Interviewer: What is the target?

Designer: It is a bacterial RelE/ParE family toxin from a type II toxin-antitoxin system. The site consists mainly of strands and their adjoining loops.

Interviewer: The target sequence is: MPWSIVEHRSFKRSYKRLSNPAKLATNEAIGKIANNPGIGKTKVGTLTGLSVYKFKFQGQLFLIGYTLDTEVRLVYLEDIGSHQNFYRDLSR

The starting minibinder, 88 residues long, is: QSPRDQLIQVLARLHDGLRRLQASIDKSKDEKLKKKLAKTYEKYDKDFKKLQHLISKGQGDDLIADFEKIADDLEAYVDKAEAEVAAE

A model of the two together, with the target as the first chain:
């Protein structure tokens, strides 16, 4: 049974800036996360509880950052962006 | 939209508000403001945990409006906190 998805304000803002084809690819990745949130890698260090799912689109690497609430089976989408910009933007 | 989906959206609003409030606490250089913000964080964290627990038990449908108001209040509070920290 898929997990519930909710979008953090920072995710909504970053998603809005994506091209339409990148939005469609992101939607597909969100569906995969909802079906199995374990597909992302949990980051060690300063970002406690953050999981990151990587996917390729048109030769470019994109990252979705998310956290989980296992008590209510909920995925909080935290941010989306290119690999180069993702961690810089997440610290804002 | 189902009552459960509405409660999950409110939980997400509380979660976001608390994350923003924690970020304001971490960024602030004013120790008096940090203490004030931390006290408010603890208050809303209790509300968040209460709602989380209700949802996990399949309860809370009759409290949607109450928690929506709590989320409204938290969001307004955090908007002010962010502005104060930015002005430091």
């Amino acid at each position: 049974m898929p997990w519930s998805i909710v979008e953090h304000r920072s995710f909504k803002r970053s998603y809005k800036r994506l091209s339409n084809p990148a939005k469609l690819a992101t939607n597909e990745a969100i569906g995969k996360i909802a079906n199995n949130p374990g597909i992302g890698k949990t980051k060690v260090g300063t970002l406690t509880g953050l999981s990151v799912y990587k996917f390729k689109f048109q030769g470019q690497l994109f990252l979705i950052g998310y956290t989980l609430d296992t008590e209510v089976r909920l995925v909080y989408l935290e941010d989306i962006g290119s690999h180069q910009n993702f961690y810089r933007d997440l610290s804002r | 939209q189902s009552p459960r989906d509405q409660l999950i959206q409110v939980l997400a609003r509380l979660h976001d508000g608390l994350r923003r409030l924690q970020a304001s606490i971490d960024k602030s250089k004013d120790e008096k403001l940090k203490k004030k913000l931390a006290k408010t964080y603890e208050k809303y964290d209790k509300d968040f945990k209460k709602l989380q627990h209700l949802i996990s038990k399949g309860q809370g449908d009759d409290l949607i409006a109450d928690f929506e108001k709590i989320a409204d209040d938290l969001e307004a509070y955090v908007d002010k906190a962010e502005a104060e920290v930015a002005a430091e």

How do they meet?

Designer: Binder helix 1 lies across the target's V6, H8, L74, Y76 and E78, while helix 2 meets its D69, E71 and V72. All structures and outcomes here are computed, with no affinity measurements behind them. Each step builds on the best design so far, called the reference.

Interviewer: What does the replacement H15I do in helix 1?

Designer: It is predicted to improve binding and becomes the reference. Histidine rests against target Y76, whereas isoleucine only brushes D69, L74 and Y76. Binder D16 loses its packing against target H8, but binder R4 gains a hydrogen bond to target S4, and binder I8 and L11 meet target V72. The benefit may come from this resettling.

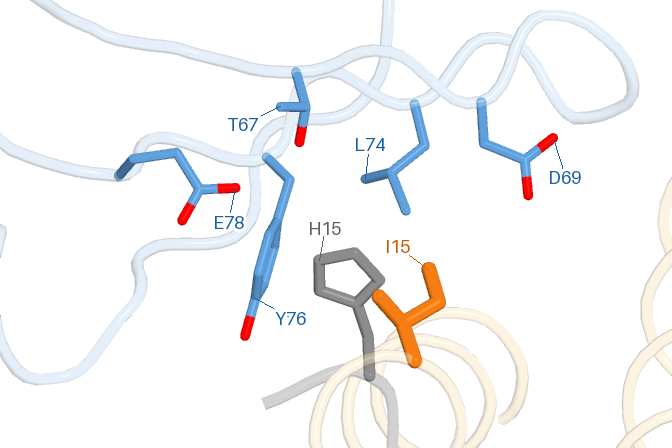
H15I near target Y76, with the old side chain gray, the new one orange and target residues blue. Only one of the repeated predictions is pictured each time, with dashes for its possible hydrogen bonds; the text counts only contacts that most of the models share.

Interviewer: And R19V, one turn along?

Designer: That is expected to hurt badly, so R19 stays. Arginine hydrogen-bonds to target T67, lies against Y76 and forms a salt bridge with E78. Short, uncharged valine probably cannot substitute, although the variant has no reliable bound arrangement to inspect.

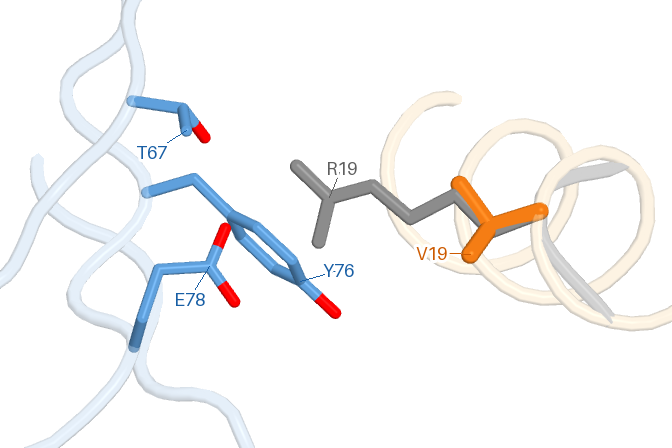
R19V overlaid on the reference pose, with target T67, Y76 and E78.

Interviewer: What about L11Q in the same helix?

Designer: It is a far poorer predicted binder and is dropped. Leucine touches target V72, and with glutamine the binder's placement becomes uncertain. A polar amide may suit these hydrophobic surroundings poorly.

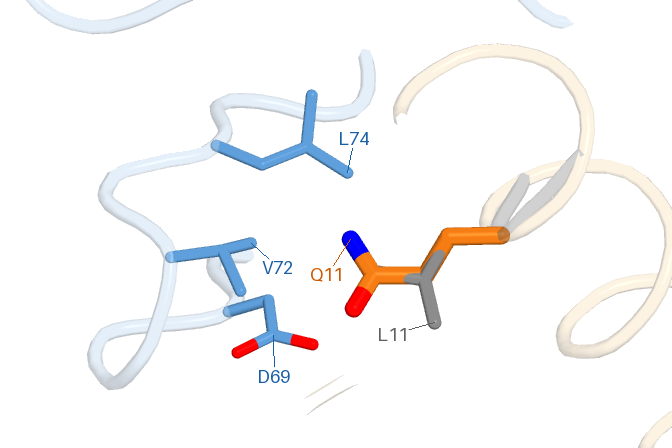
L11Q overlaid on the reference pose, with target D69, V72 and L74.

Interviewer: How does I55K fare in helix 2?

Designer: It is predicted to impair binding severely, so I55 remains. Isoleucine sits against target V72, while the variant finds no dependable pose. Placing a charge against that nonpolar side chain is presumably costly.

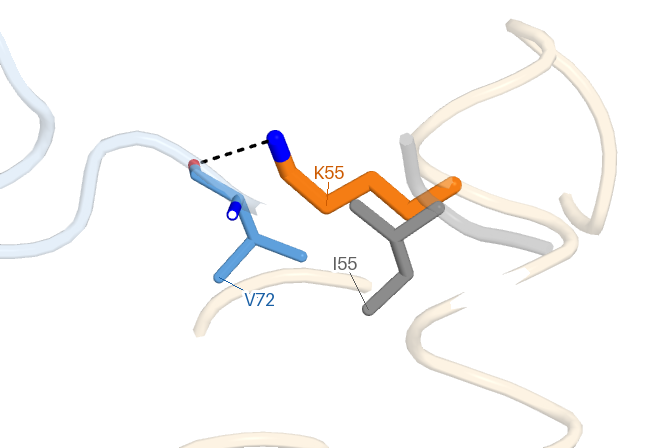
I55K beside target V72.

Interviewer: And Q52M, nearby?

Designer: This step is also expected to hurt greatly and is discarded. Glutamine lies against target D69 and E71, hydrogen-bonding to D69. Methionine cannot donate that bond, which may explain why no clear complex emerges.

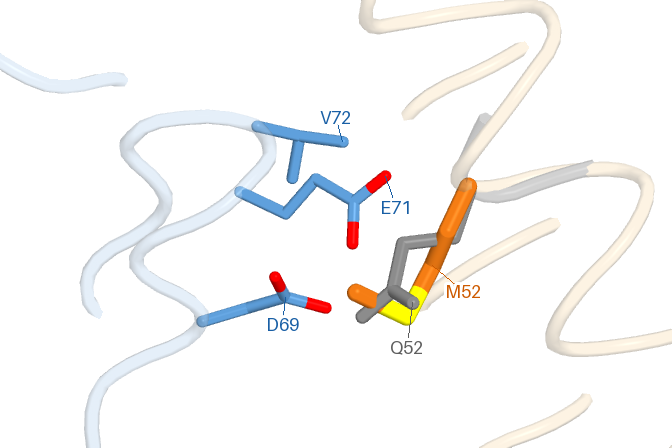
Q52M overlaid on the reference pose, with target D69, E71 and V72.

Interviewer: What about Q52R?

Designer: It gives a better predicted binder, and the reference now carries H15I and Q52R. Arginine keeps the packing against target D69 and E71 and forms salt bridges with them. Matching this acidic patch apparently outweighs the lost contact between binder L11 and target V72.

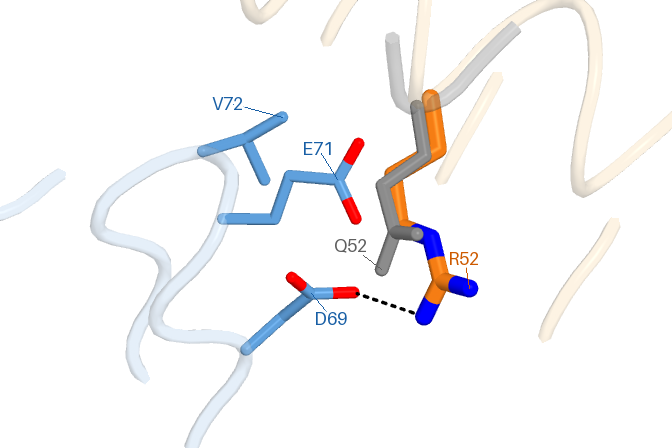
Q52R with target D69, E71 and V72.

Interviewer: Back in helix 1, what does A12G do?

Designer: It is predicted to impair binding, so alanine stays. Its methyl group rests on target V6, whereas glycine only grazes V6 and Y76. Glycine probably leaves a gap and may also loosen the helix.

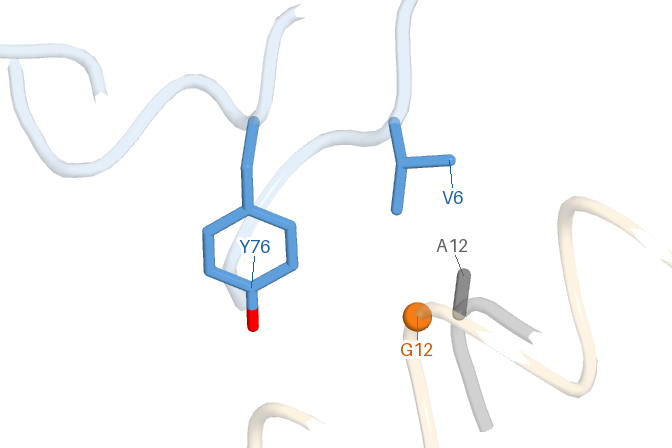
A12G with target V6 and Y76.

Interviewer: And R52V together with S56M, in helix 2?

Designer: The pair is expected to hurt considerably, and neither is kept. In the reference, R52 pairs with target D69 and E71, and binder S56 touches that same E71. The variant cannot be placed reliably. Lost charge pairing is a plausible cause, but the replacements are not separated here.

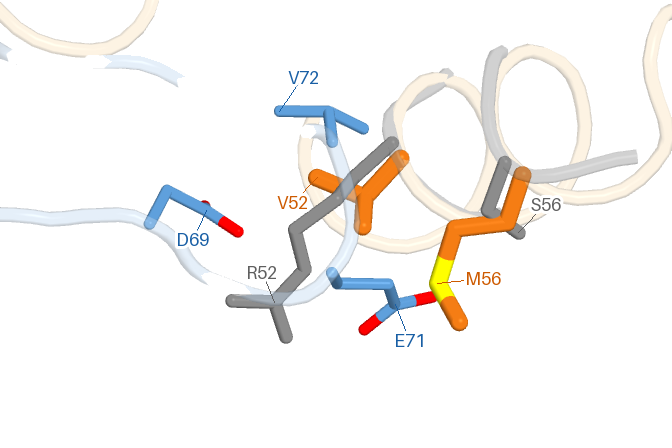
R52V and S56M overlaid on the reference pose, with target D69, E71 and V72.

Interviewer: What happens with K80E in helix 3?

Designer: Predicted binding is essentially unchanged, and the reference keeps K80. Neither side chain makes lasting contact with the target, which probably explains why reversing the charge matters little.

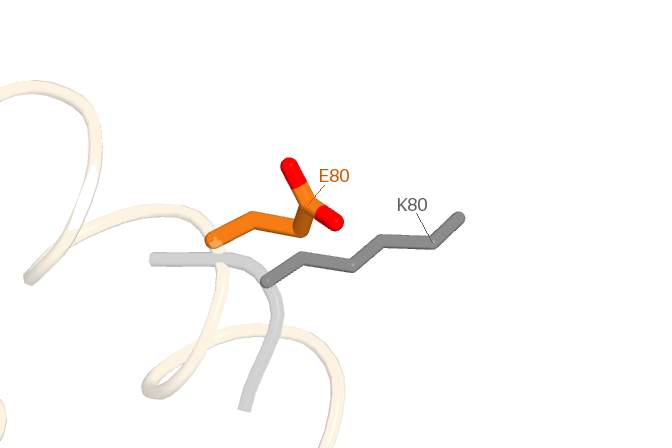
K80E, with no target residue close enough to draw.

Interviewer: How about R19Y with I55V?

Designer: That is a much poorer predicted binder and is set aside. Tyrosine makes no stable contact, giving up arginine's hold on target Y76 and E78. Valine still reaches target V72, as binder L11 now does. Binder I8 leaves that residue, however, and binder R4 loses hydrogen bonds to target S4 and the V72 backbone. The missing salt bridge is a likely factor, though either replacement could contribute.

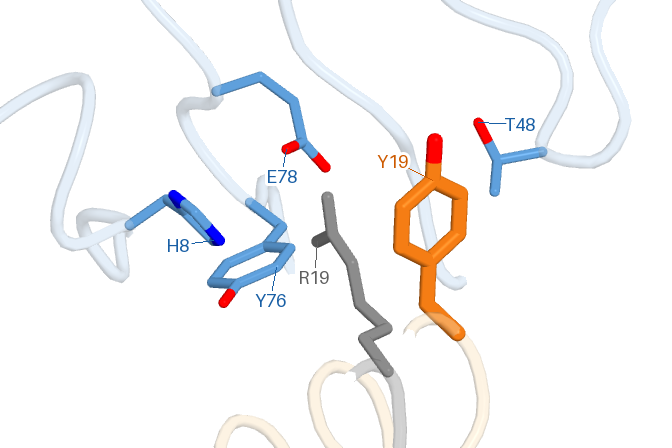
R19Y with target H8, T48, Y76 and E78.

Interviewer: And D16N in helix 1?

Designer: It is predicted to impair binding sharply, so D16 stays. Aspartate only skims target H8 and Y76, and asparagine skims H8. The negative charge may matter, but these contacts do not explain so large an effect.

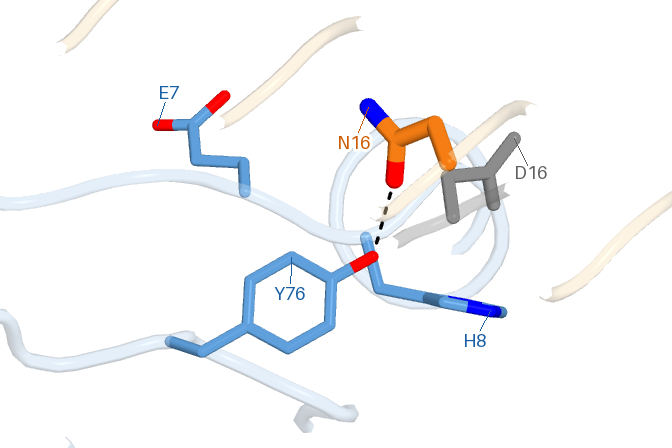
D16N with target E7, H8 and Y76.

Interviewer: What do I15F and I55M do together?

Designer: They are expected to hurt substantially and are not carried forward. Position 15 still meets target Y76, and position 55 target V72, but binder R4 loses its bond to target S4 and binder I8 leaves target V72. The new shapes may shift the helices, with neither replacement singled out.

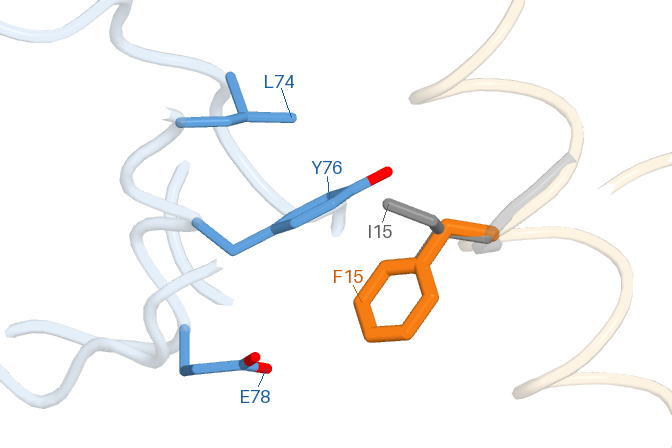
I15F with target L74, Y76 and E78.

Interviewer: And I8M, early in helix 1?

Designer: It makes a poorer predicted binder, so I8 remains. Methionine keeps isoleucine's contact with target V72 and adds L74, while the bond from binder R4 to target S4 disappears. The extra reach may come at a neighbor's expense.

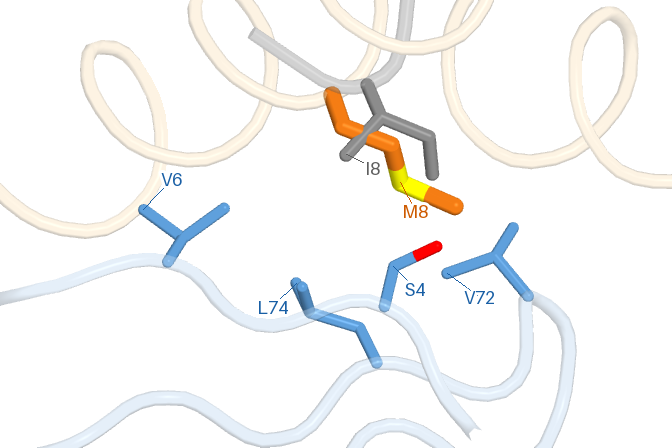
I8M with target S4, V6, V72 and L74.

Interviewer: What about S56R in helix 2?

Designer: This replacement is expected to hurt and is dropped. Serine fits against target E71, whereas arginine hardly reaches E71 or V72, and binder R52 loses its packing against target D69. A bulky positive neighbor may disturb R52, even beside an acidic patch.

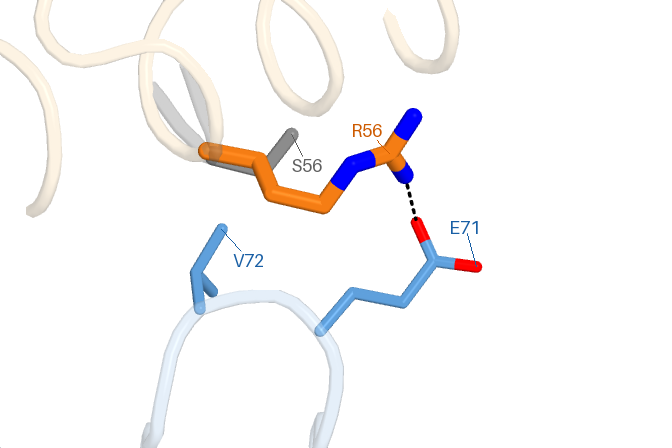
S56R with target E71 and V72.

Interviewer: How do R19L and R20E fare in helix 1?

Designer: Together they are predicted to impair binding greatly, and the reference stands. Binder R20 sits near the similarly charged target R9, so glutamate could ease repulsion, but leucine cannot keep R19's salt bridge to target E78. No trustworthy pose results. The outcome fits the other losses of R19 and leaves the effect of R20E alone unknown.

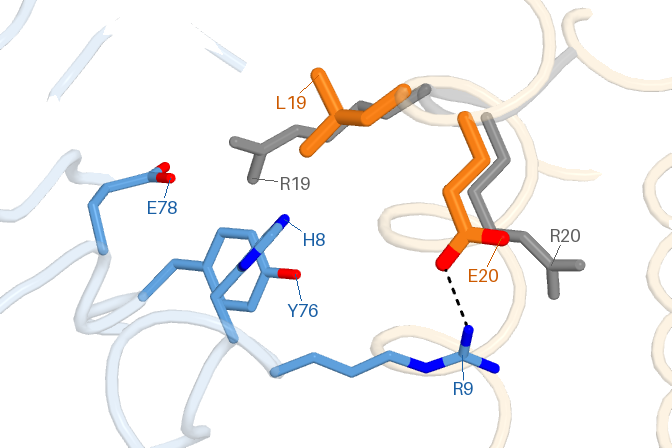
R19L and R20E with target H8, R9, Y76 and E78.

Interviewer: And V10I with I15H, in that same helix?

Designer: This step is predicted to improve binding, and both enter the reference. Like isoleucine, the restored histidine lies against target Y76, but it also hydrogen-bonds to target H8 and T67. Binder D16 now nestles against H8, bonds to it through its own backbone, and bonds to the backbone of target R9. In exchange, binder R4 loses its bonds to target S4 and V72, and binder I8 leaves V72.

Neither residue at position 10 holds a target contact. Since moving away from histidine is favored in the starting design, its value may depend on I10 or R52, but no variant isolates this.

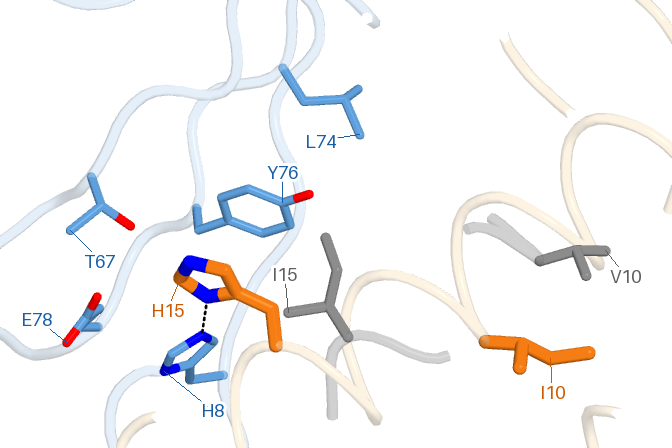
V10I and I15H with target H8, T67 and Y76.

Interviewer: What does R52M do in helix 2?

Designer: It yields a far poorer predicted binder, so R52 stays. Arginine lies along target D69, E71 and V72, forming salt bridges with the acids, while methionine leaves the pose unresolved. A long side chain without polar partners for those acids seems insufficient.

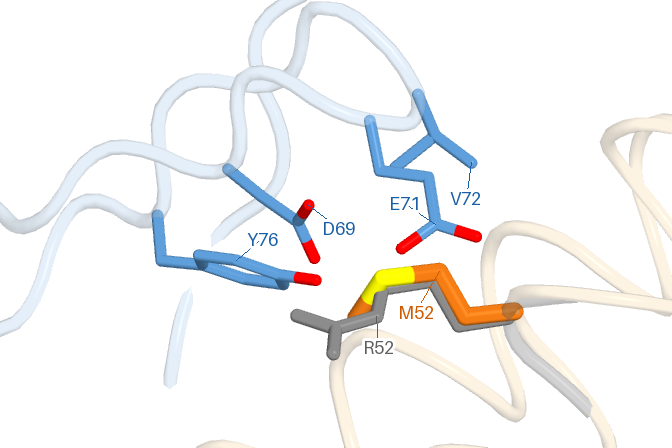
R52M overlaid on the reference pose, with target D69, E71 and V72.

Interviewer: Which design comes out best overall?

Designer: The one carrying V10I and Q52R, with position 15 back at histidine. It is a far better predicted binder than the start, and its interface is modelled with confidence. Its sequence is: QSPRDQLIQILARLHDGLRRLQASIDKSKDEKLKKKLAKTYEKYDKDFKKLRHLISKGQGDDLIADFEKIADDLEAYVDKAEAEVAAE

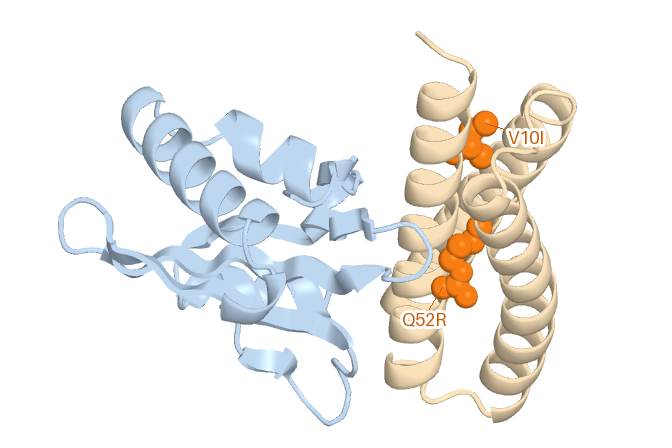
The final complex, with the target pale blue, the binder pale orange and side chains that differ from the start as orange spheres.

Interviewer: So what does this target want from a binder?

Designer: The predictions favor arginines facing its acids: binder R19 at target E78, and binder R52 at target D69 and E71. They also favor closely fitted nonpolar side chains, with binder I8 on target L74, A12 on target V6 and Y76, I55 on target V72, and leucine retained at binder position 11. Alongside I10 and R52, they favor binder H15 and D16 hydrogen-bonding around target H8. Binder K27 also reaches target S91 and R92, though no step probes it.

They disfavor uncharged replacements for binder D16, R19 or R52, glutamine at 11, lysine at 55 and glycine at 12. Extra reach or charge is no guarantee either, since methionine at 8 and arginine at 56 are both expected to hurt.